# Mutational analysis of a nanobody designed against a DUF2513 protein

The target was a DUF2513 domain-containing protein from the Bacillus subtilis group, and the sequence used may represent a single domain of it. The binding site lay mainly on helices in its C-terminal half, where hydrophobic side chains were bordered by lysines and acidic residues. All structures and binding outcomes described here came from computation, not from experiment.

Target sequence: MQRDMDLIRKLLIGIVDRDFSSIYNEYSREVIDYHMDLLEQEGYIEYTFKTKSGSTIKGLTWKGHDFLEVIKKDTFWEKIKPELKKHTIPLSFEIIVPFIKEIIARQFSQEK

Starting nanobody (VHH, 112 residues): EVQLVESGGGLVQAGGSLRLSCVASGITVSDNALAWYRQPPGNERDWVATIYATITIYADSVKGRFTVSRDNAKNTLYLQMNSLEPEDTATYYCWDQFGKIWGQGTLVTVSS

The two are predicted to dock like this:
């Protein structure tokens, strides 16, 4: 299953807002679960408990909040998303967040 | 209507410190991506620092010496400049990334 960075972003926002309604309408449970597992694996989210029959999300970790901060604003996201697809950047915090910050900085350094 | 008004520029000796202010109207500083640029005499405008949500980003030339911050109650962006060097001599501008609005600038002169 290929990762979807729009879904990653929507999941982080949805956890903060406590609202997954649009996500459930757009994505299958299988796709959502795959991306939630990626987020947990990379340390962006934390569960209170996670079992075969159900789970309760505790929230975003500090890494999750910092990651959301760099991808949250739509105008920057439209510049970030193509670069993430082009370069196949690992989802790990120590790699993807500095890469995104560089993309944001490039927008400012190119302004004259 | 968006307006950005810089102040706090002046003459300072090398090694000194100065704090610039950018008072905003027509936007809320906490909701926007705001930046400082500088234009050295006879040169192009260069990016200095950006504040966006809780994220701060700095050009390599000022990293560790300059700090960008904001005061939401005063709707004001700040640039704290420490360990100033003659190469920091420039007109400093405030920039609103989303509105594409420049301030009028404040002159900083660093004497050796």

Residues were numbered sequentially along each chain, without an antibody numbering scheme. In the starting model, the nanobody's CDR2 lay against target residues Glu69, Val70, Lys73, Lys101, Ile104 and Ala105. Residues from all three CDRs met the target's Phe76 and Phe108, while the framework extended to its C-terminal Glu111 and Lys112. Each candidate carried one mutation, chosen by a script, and was compared with the template, meaning the best design up to that point.

## Ile55Arg

Ile55, in the nanobody's CDR2, packed against target residues Glu69, Val70 and Lys101. With arginine in its place, the candidate was predicted to bind worse, and the template was retained. No reliable binding pose emerged. Arginine might have paired with the target's Glu69, but it probably fitted poorly against Val70 and brought a positive charge close to Lys101.

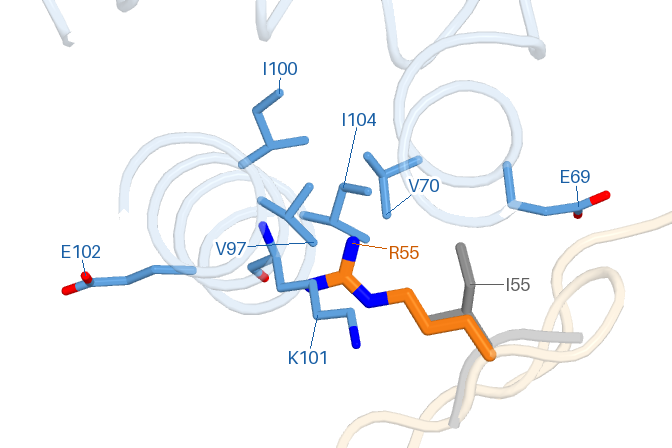
Ile55Arg superimposed on the template's pose near target Glu69, Val70 and Lys101, with the old side chain in gray, the new one in orange and target residues in blue. The close-ups each come from a single predicted structure, whose polar contacts are dashed; only those that persist from model to model count as bonds in the text.

## Trp95His

In CDR3, Trp95 rested on the target's Phe108 and Glu111. Computed binding went down sharply when it became histidine, so the mutation was set aside. The complex could not be modelled with confidence. Histidine offers a smaller, more polar ring, and this template may have had too little other packing around the target's Phe108 to spare the indole.

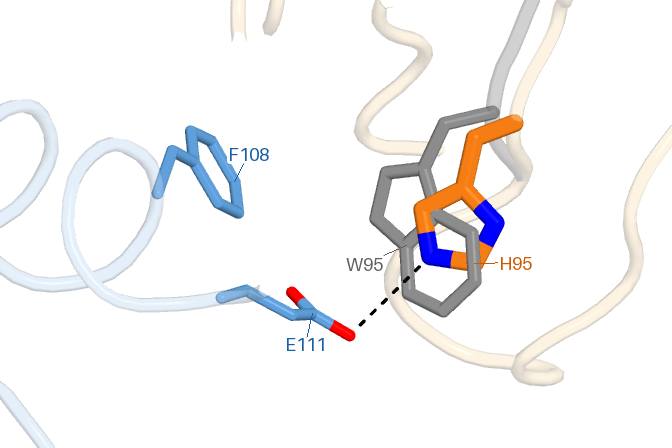
Trp95His beside target Phe108 and Glu111.

## Thr50Arg

This candidate placed arginine at CDR2 position 50, where threonine had touched the target's Phe108. It underperformed the template by a wide margin in silico and was discarded. Its placement on the target was uncertain. A long, charged side chain probably found neither room nor a compensating charge against the phenyl ring.

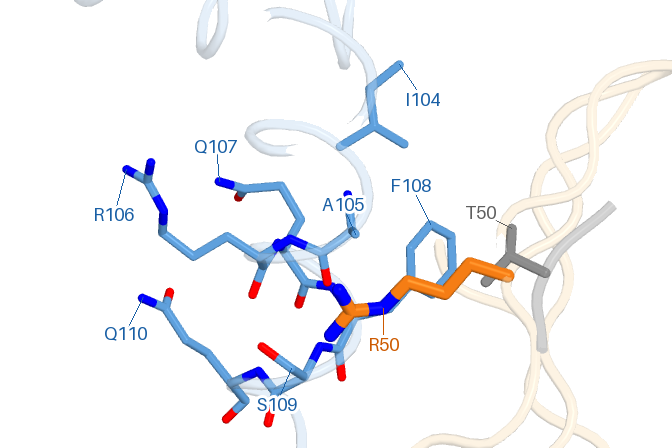
Thr50Arg superimposed on the template's pose, with target Ile104, Ala105 and Phe108 among the residues drawn.

## Ile57Tyr

Tyrosine was substituted for CDR2 residue Ile57, which lay against the target's Ile104 and Ala105. Predicted binding was much weaker, and the starting design remained the template. The model did not settle on a dependable pose. The likely difficulty was size, since a rigid phenol ring needs more room than isoleucine against the face of a helix.

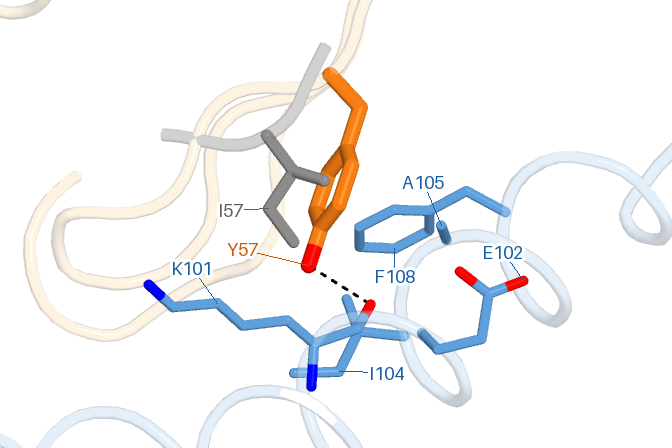
Ile57Tyr near target Lys101, Ile104, Ala105 and Phe108.

## Gln97Trp

Gln97 of CDR3 contacted both Phe76 and Phe108 of the target. Its mutation to tryptophan was predicted to improve binding, and this candidate became the template.

Trp97 kept both phenylalanine contacts and also reached the target's Lys79. Elsewhere in the nanobody, the backbone of Asp31 gained a hydrogen bond to target Lys73, Tyr52 packed against Val70, and Ile57 met Lys101. The broad indole probably complemented the aromatic rings and the hydrocarbon part of Lys79 better than an amide had.

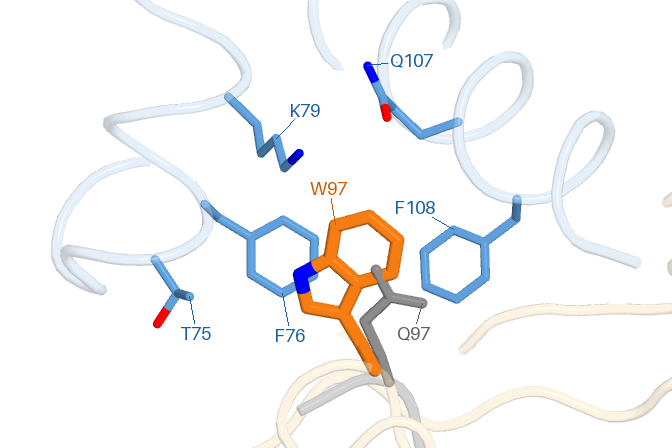
Gln97Trp among target Thr75, Phe76, Lys79, Gln107 and Phe108.

## Gly99Ser

Further along CDR3, Gly99 made no persistent contact with the target. Changing it to serine left computed binding essentially unchanged, and glycine was kept. Serine likewise formed no lasting contact, which suggested that the loop could accept a small side chain here without gaining anything from it.

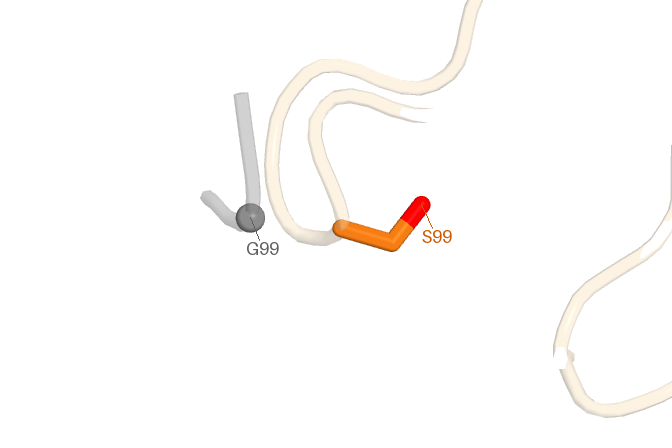
Gly99Ser, with no target residue close enough to be drawn.

## Ala35Lys

The methyl group of Ala35, in CDR1, sat against the target's Phe108. Lysine at this position was expected to hurt binding severely and was not adopted. No trustworthy pose was obtained. As with arginine at nanobody position 50, a long cationic side chain had probably been forced into a tight, nonpolar space.

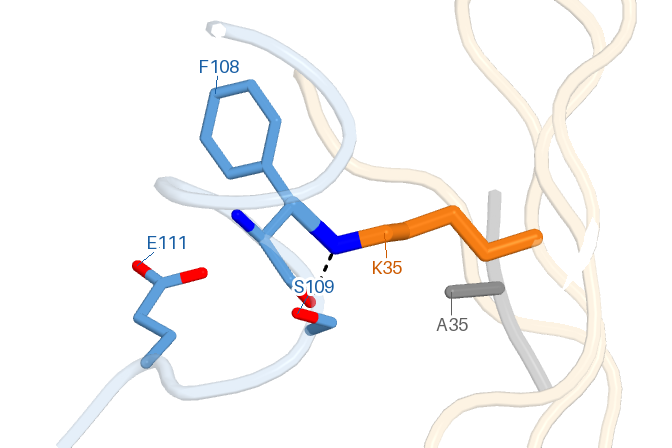
Ala35Lys near target Phe108, Ser109 and Glu111.

## Phe98Arg

In the current template, CDR3 residue Phe98 packed against the target's Thr75 and Phe76. The arginine candidate was predicted to bind far worse, leaving the template as it was. Its interface could not be defined reliably. The mutation removed a phenyl ring from beside the target's Phe76 and may also have introduced repulsion from Lys73.

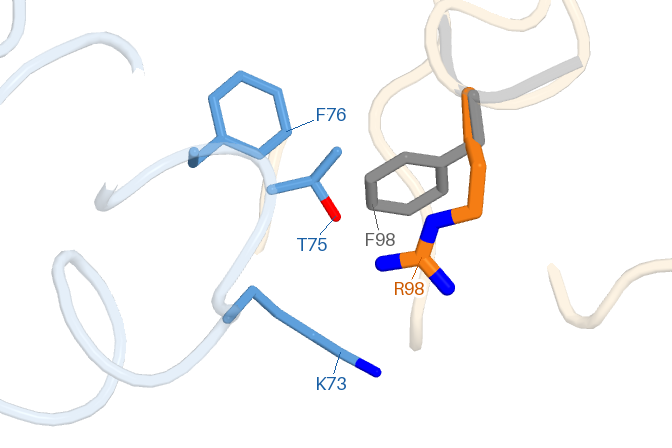
Phe98Arg superimposed on the template's pose near target Lys73, Thr75 and Phe76.

## Trp95His in the Trp97 template

Histidine was again introduced at CDR3 position 95, where tryptophan still touched the target's Phe108 and Glu111. The candidate outperformed the template in silico and replaced it.

His95 no longer contacted the target's Phe108, but it packed against Glu111 and formed a hydrogen bond with it. The nanobody's Lys100 gained a salt bridge to the same glutamate, and its Arg45 gained a hydrogen bond to the backbone of target Lys112. The bond from nanobody Asp31 to target Lys73 was lost.

Only Gln97Trp distinguished this candidate from the earlier Trp95His candidate, so the effect of histidine depended on position 97. Plausibly, Trp97 now covered the target's Phe108 well enough to free position 95 for a polar role.

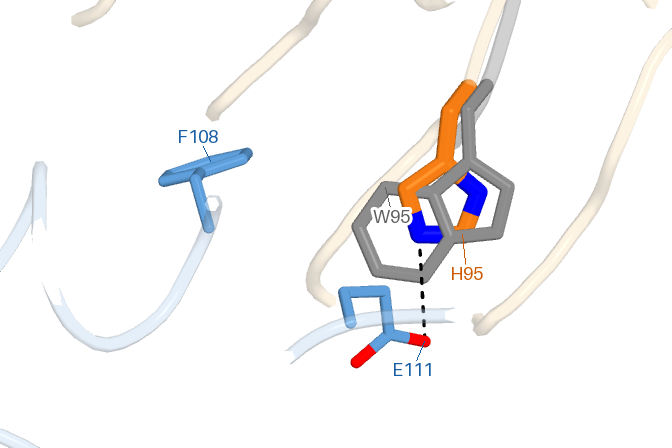
Trp95His in the Trp97 template, beside target Phe108 and Glu111.

## Trp97Asp

By this stage, Trp97 of CDR3 touched target residues Phe76, Lys79, Gln107 and Phe108. Exchanging it for aspartate drove computed binding steeply down, and tryptophan stayed. The candidate lacked a credible pose. Any attraction to the target's Lys79 was apparently too little to offset the loss of a large nonpolar surface.

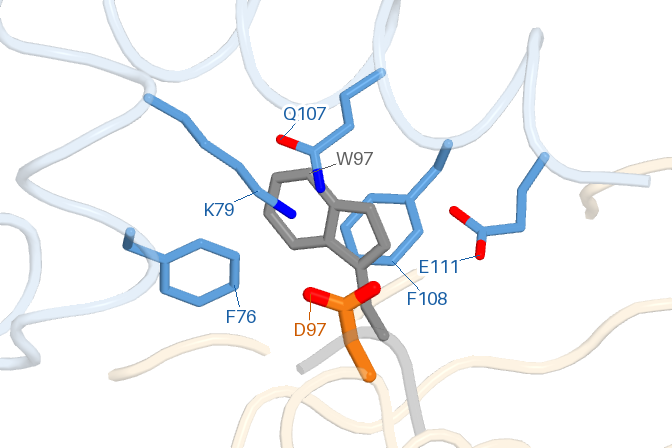
Trp97Asp among target Phe76, Lys79, Gln107, Phe108 and Glu111.

## Ile57Val

Ile57 in CDR2, now packing against the target's Lys101 and Ile104, was shortened to valine. Predicted binding was stronger, and the mutation was carried into the template.

Val57 retained those contacts and added the target's Ala105. The nanobody's Thr50 gained packing against target Ile104, as did Tyr52 against Lys73. Meanwhile, nanobody Arg45 lost its hydrogen bond to the backbone of target Lys112, and Trp97 lost contact with Phe76. Taken with the tyrosine result, this suggested that a compact side chain let CDR2 settle more closely against the helix.

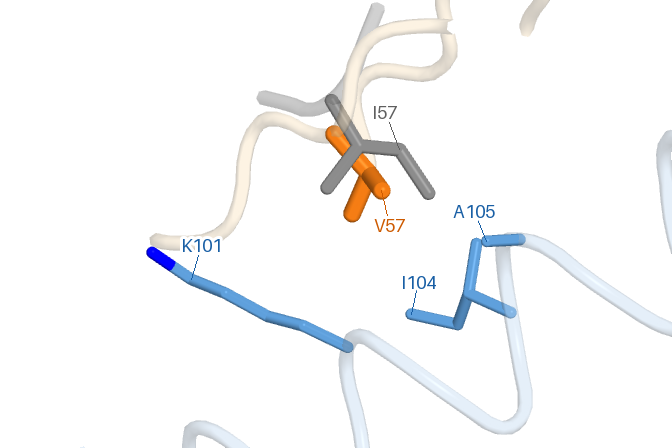
Ile57Val against target Lys101, Ile104 and Ala105.

## Trp97Glu

In the updated template, the nanobody's Trp97 contacted target Lys79, Gln107, Phe108 and Glu111. With glutamate there, the candidate greatly underperformed in silico and was dropped. No well-supported pose was found. Although longer than aspartate, glutamate presumably could not replace the indole's packing either, and the target's Glu111 may have repelled it.

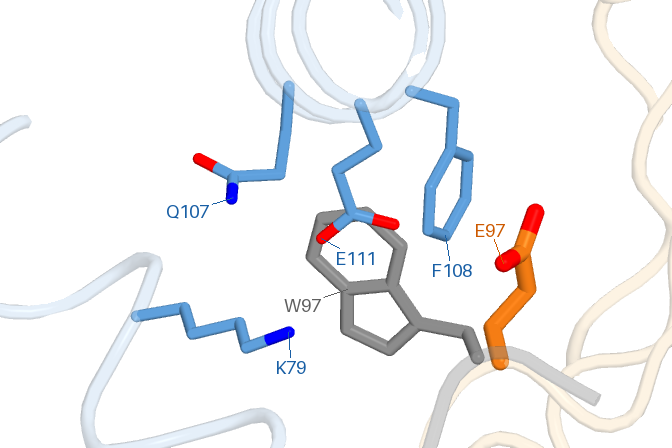
Trp97Glu near target Lys79, Gln107, Phe108 and Glu111.

## Trp97Ser

Serine was next substituted for the same CDR3 tryptophan, with its contacts to target Lys79, Gln107, Phe108 and Glu111. This mutation was expected to hurt binding badly, so the template stood. The pose was again uncertain. Because serine is neutral, charge alone could not explain the results at this position, and lost bulk and aromatic surface were the likelier common cause.

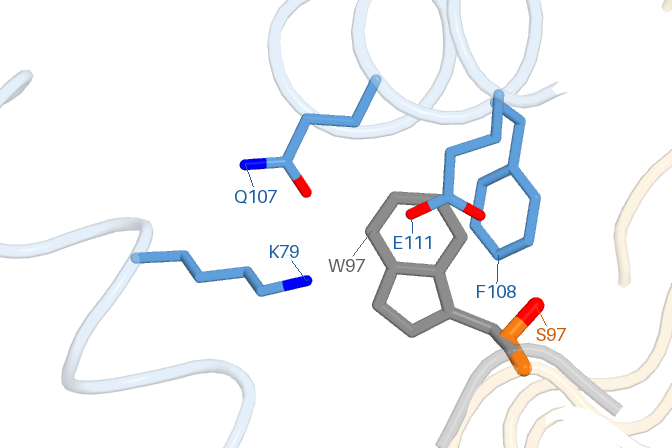
Trp97Ser near target Lys79, Gln107, Phe108 and Glu111.

## Phe98Leu

CDR3 residue Phe98, still resting on the target's Thr75 and Phe76, was mutated to leucine. The candidate was predicted to bind worse and was not kept.

Leu98 touched the target's Lys73 in place of those residues. Hydrogen bonds returned between nanobody Asp31 and target Lys73, and between nanobody Arg45 and the backbone of target Lys112, but His95 lost its bond to target Glu111. Hydrophobicity alone seemed insufficient here, perhaps because a flat ring was needed to reach the target's Phe76.

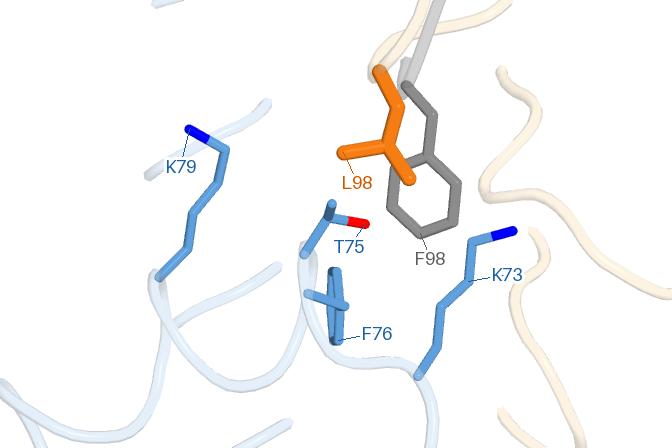
Phe98Leu near target Lys73, Thr75, Phe76 and Lys79.

## Phe98Glu

Another candidate put glutamate in place of the nanobody's Phe98, the ring lying against target Thr75 and Phe76. Computed binding went down, and phenylalanine was retained.

Glu98 packed against the target's Lys73, formed a salt bridge with it and hydrogen-bonded to Thr75. Nanobody Ala33 and Trp97 gained contact with target Phe76, and Val57 with Phe108. However, nanobody Ala35 and Tyr37 lost their packing on Phe108, and Glu44 lost its salt bridge to target Lys112. The new polar bonds apparently did not repay the loss of the ring and the rearrangement around Phe108.

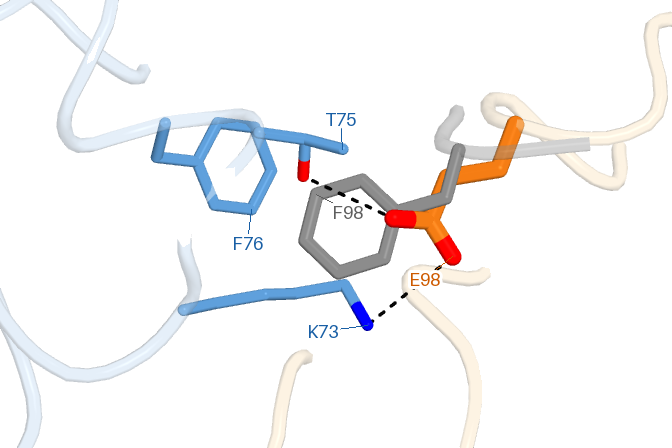
Phe98Glu near target Lys73, Thr75 and Phe76.

## Ile55Leu

Ile55 of CDR2, which now contacted the target's Val70, Lys101 and Ile104, was changed to its isomer leucine. This candidate outperformed the template in silico and took its place.

Leu55 packed against target Val70 and Lys101 but no longer touched Ile104, so the contacts did not explain the gain. Unlike arginine, leucine kept the position nonpolar, and its different branching may have fitted more comfortably.

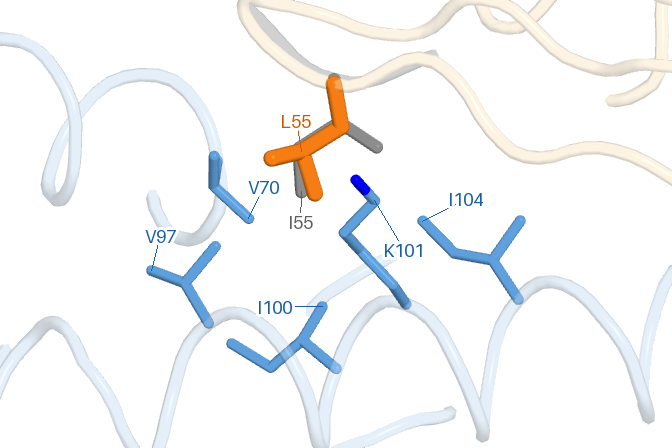
Ile55Leu among target Val70, Val97, Ile100, Lys101 and Ile104.

## The resulting design

The best design overall combined Ile55Leu, Ile57Val, Trp95His and Gln97Trp. It was predicted to bind far better than the starting nanobody, and its interface was modelled with confidence.

Final sequence: EVQLVESGGGLVQAGGSLRLSCVASGITVSDNALAWYRQPPGNERDWVATIYATLTVYADSVKGRFTVSRDNAKNTLYLQMNSLEPEDTATYYCHDWFGKIWGQGTLVTVSS

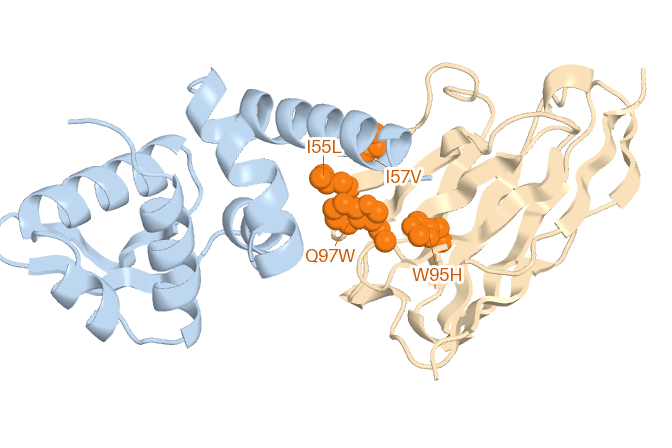
The whole final complex, with the target in pale blue, the nanobody in pale orange and the side chains that differ from the start as orange spheres.

## What the predictions favored against this target

The modelled interface centred on the target's Phe108, enclosed by nanobody Ala35, Tyr37, Trp47, Thr50 and Trp97. The predictions favored small side chains at positions 35 and 50 and a large aromatic one at 97. They also favored phenylalanine at 98, against target Lys73, Thr75 and Phe76.

In CDR2, aliphatic residues were preferred: leucine at 55 against target Val70 and Lys101, and valine at 57 against Lys101, Ile104 and Ala105. Polar contacts lay around this core, with nanobody His95 and Lys100 engaging target Glu111, and Arg45 engaging Lys112. Histidine at 95 was favored only once Trp97 was present.

The changes to avoid, on these predictions, were long positive side chains at nanobody positions 35, 50, 55 and 98, a bulky ring at 57, and small or acidic residues at 97. Giving up the ring at 98 was disfavored even when a salt bridge formed in its place.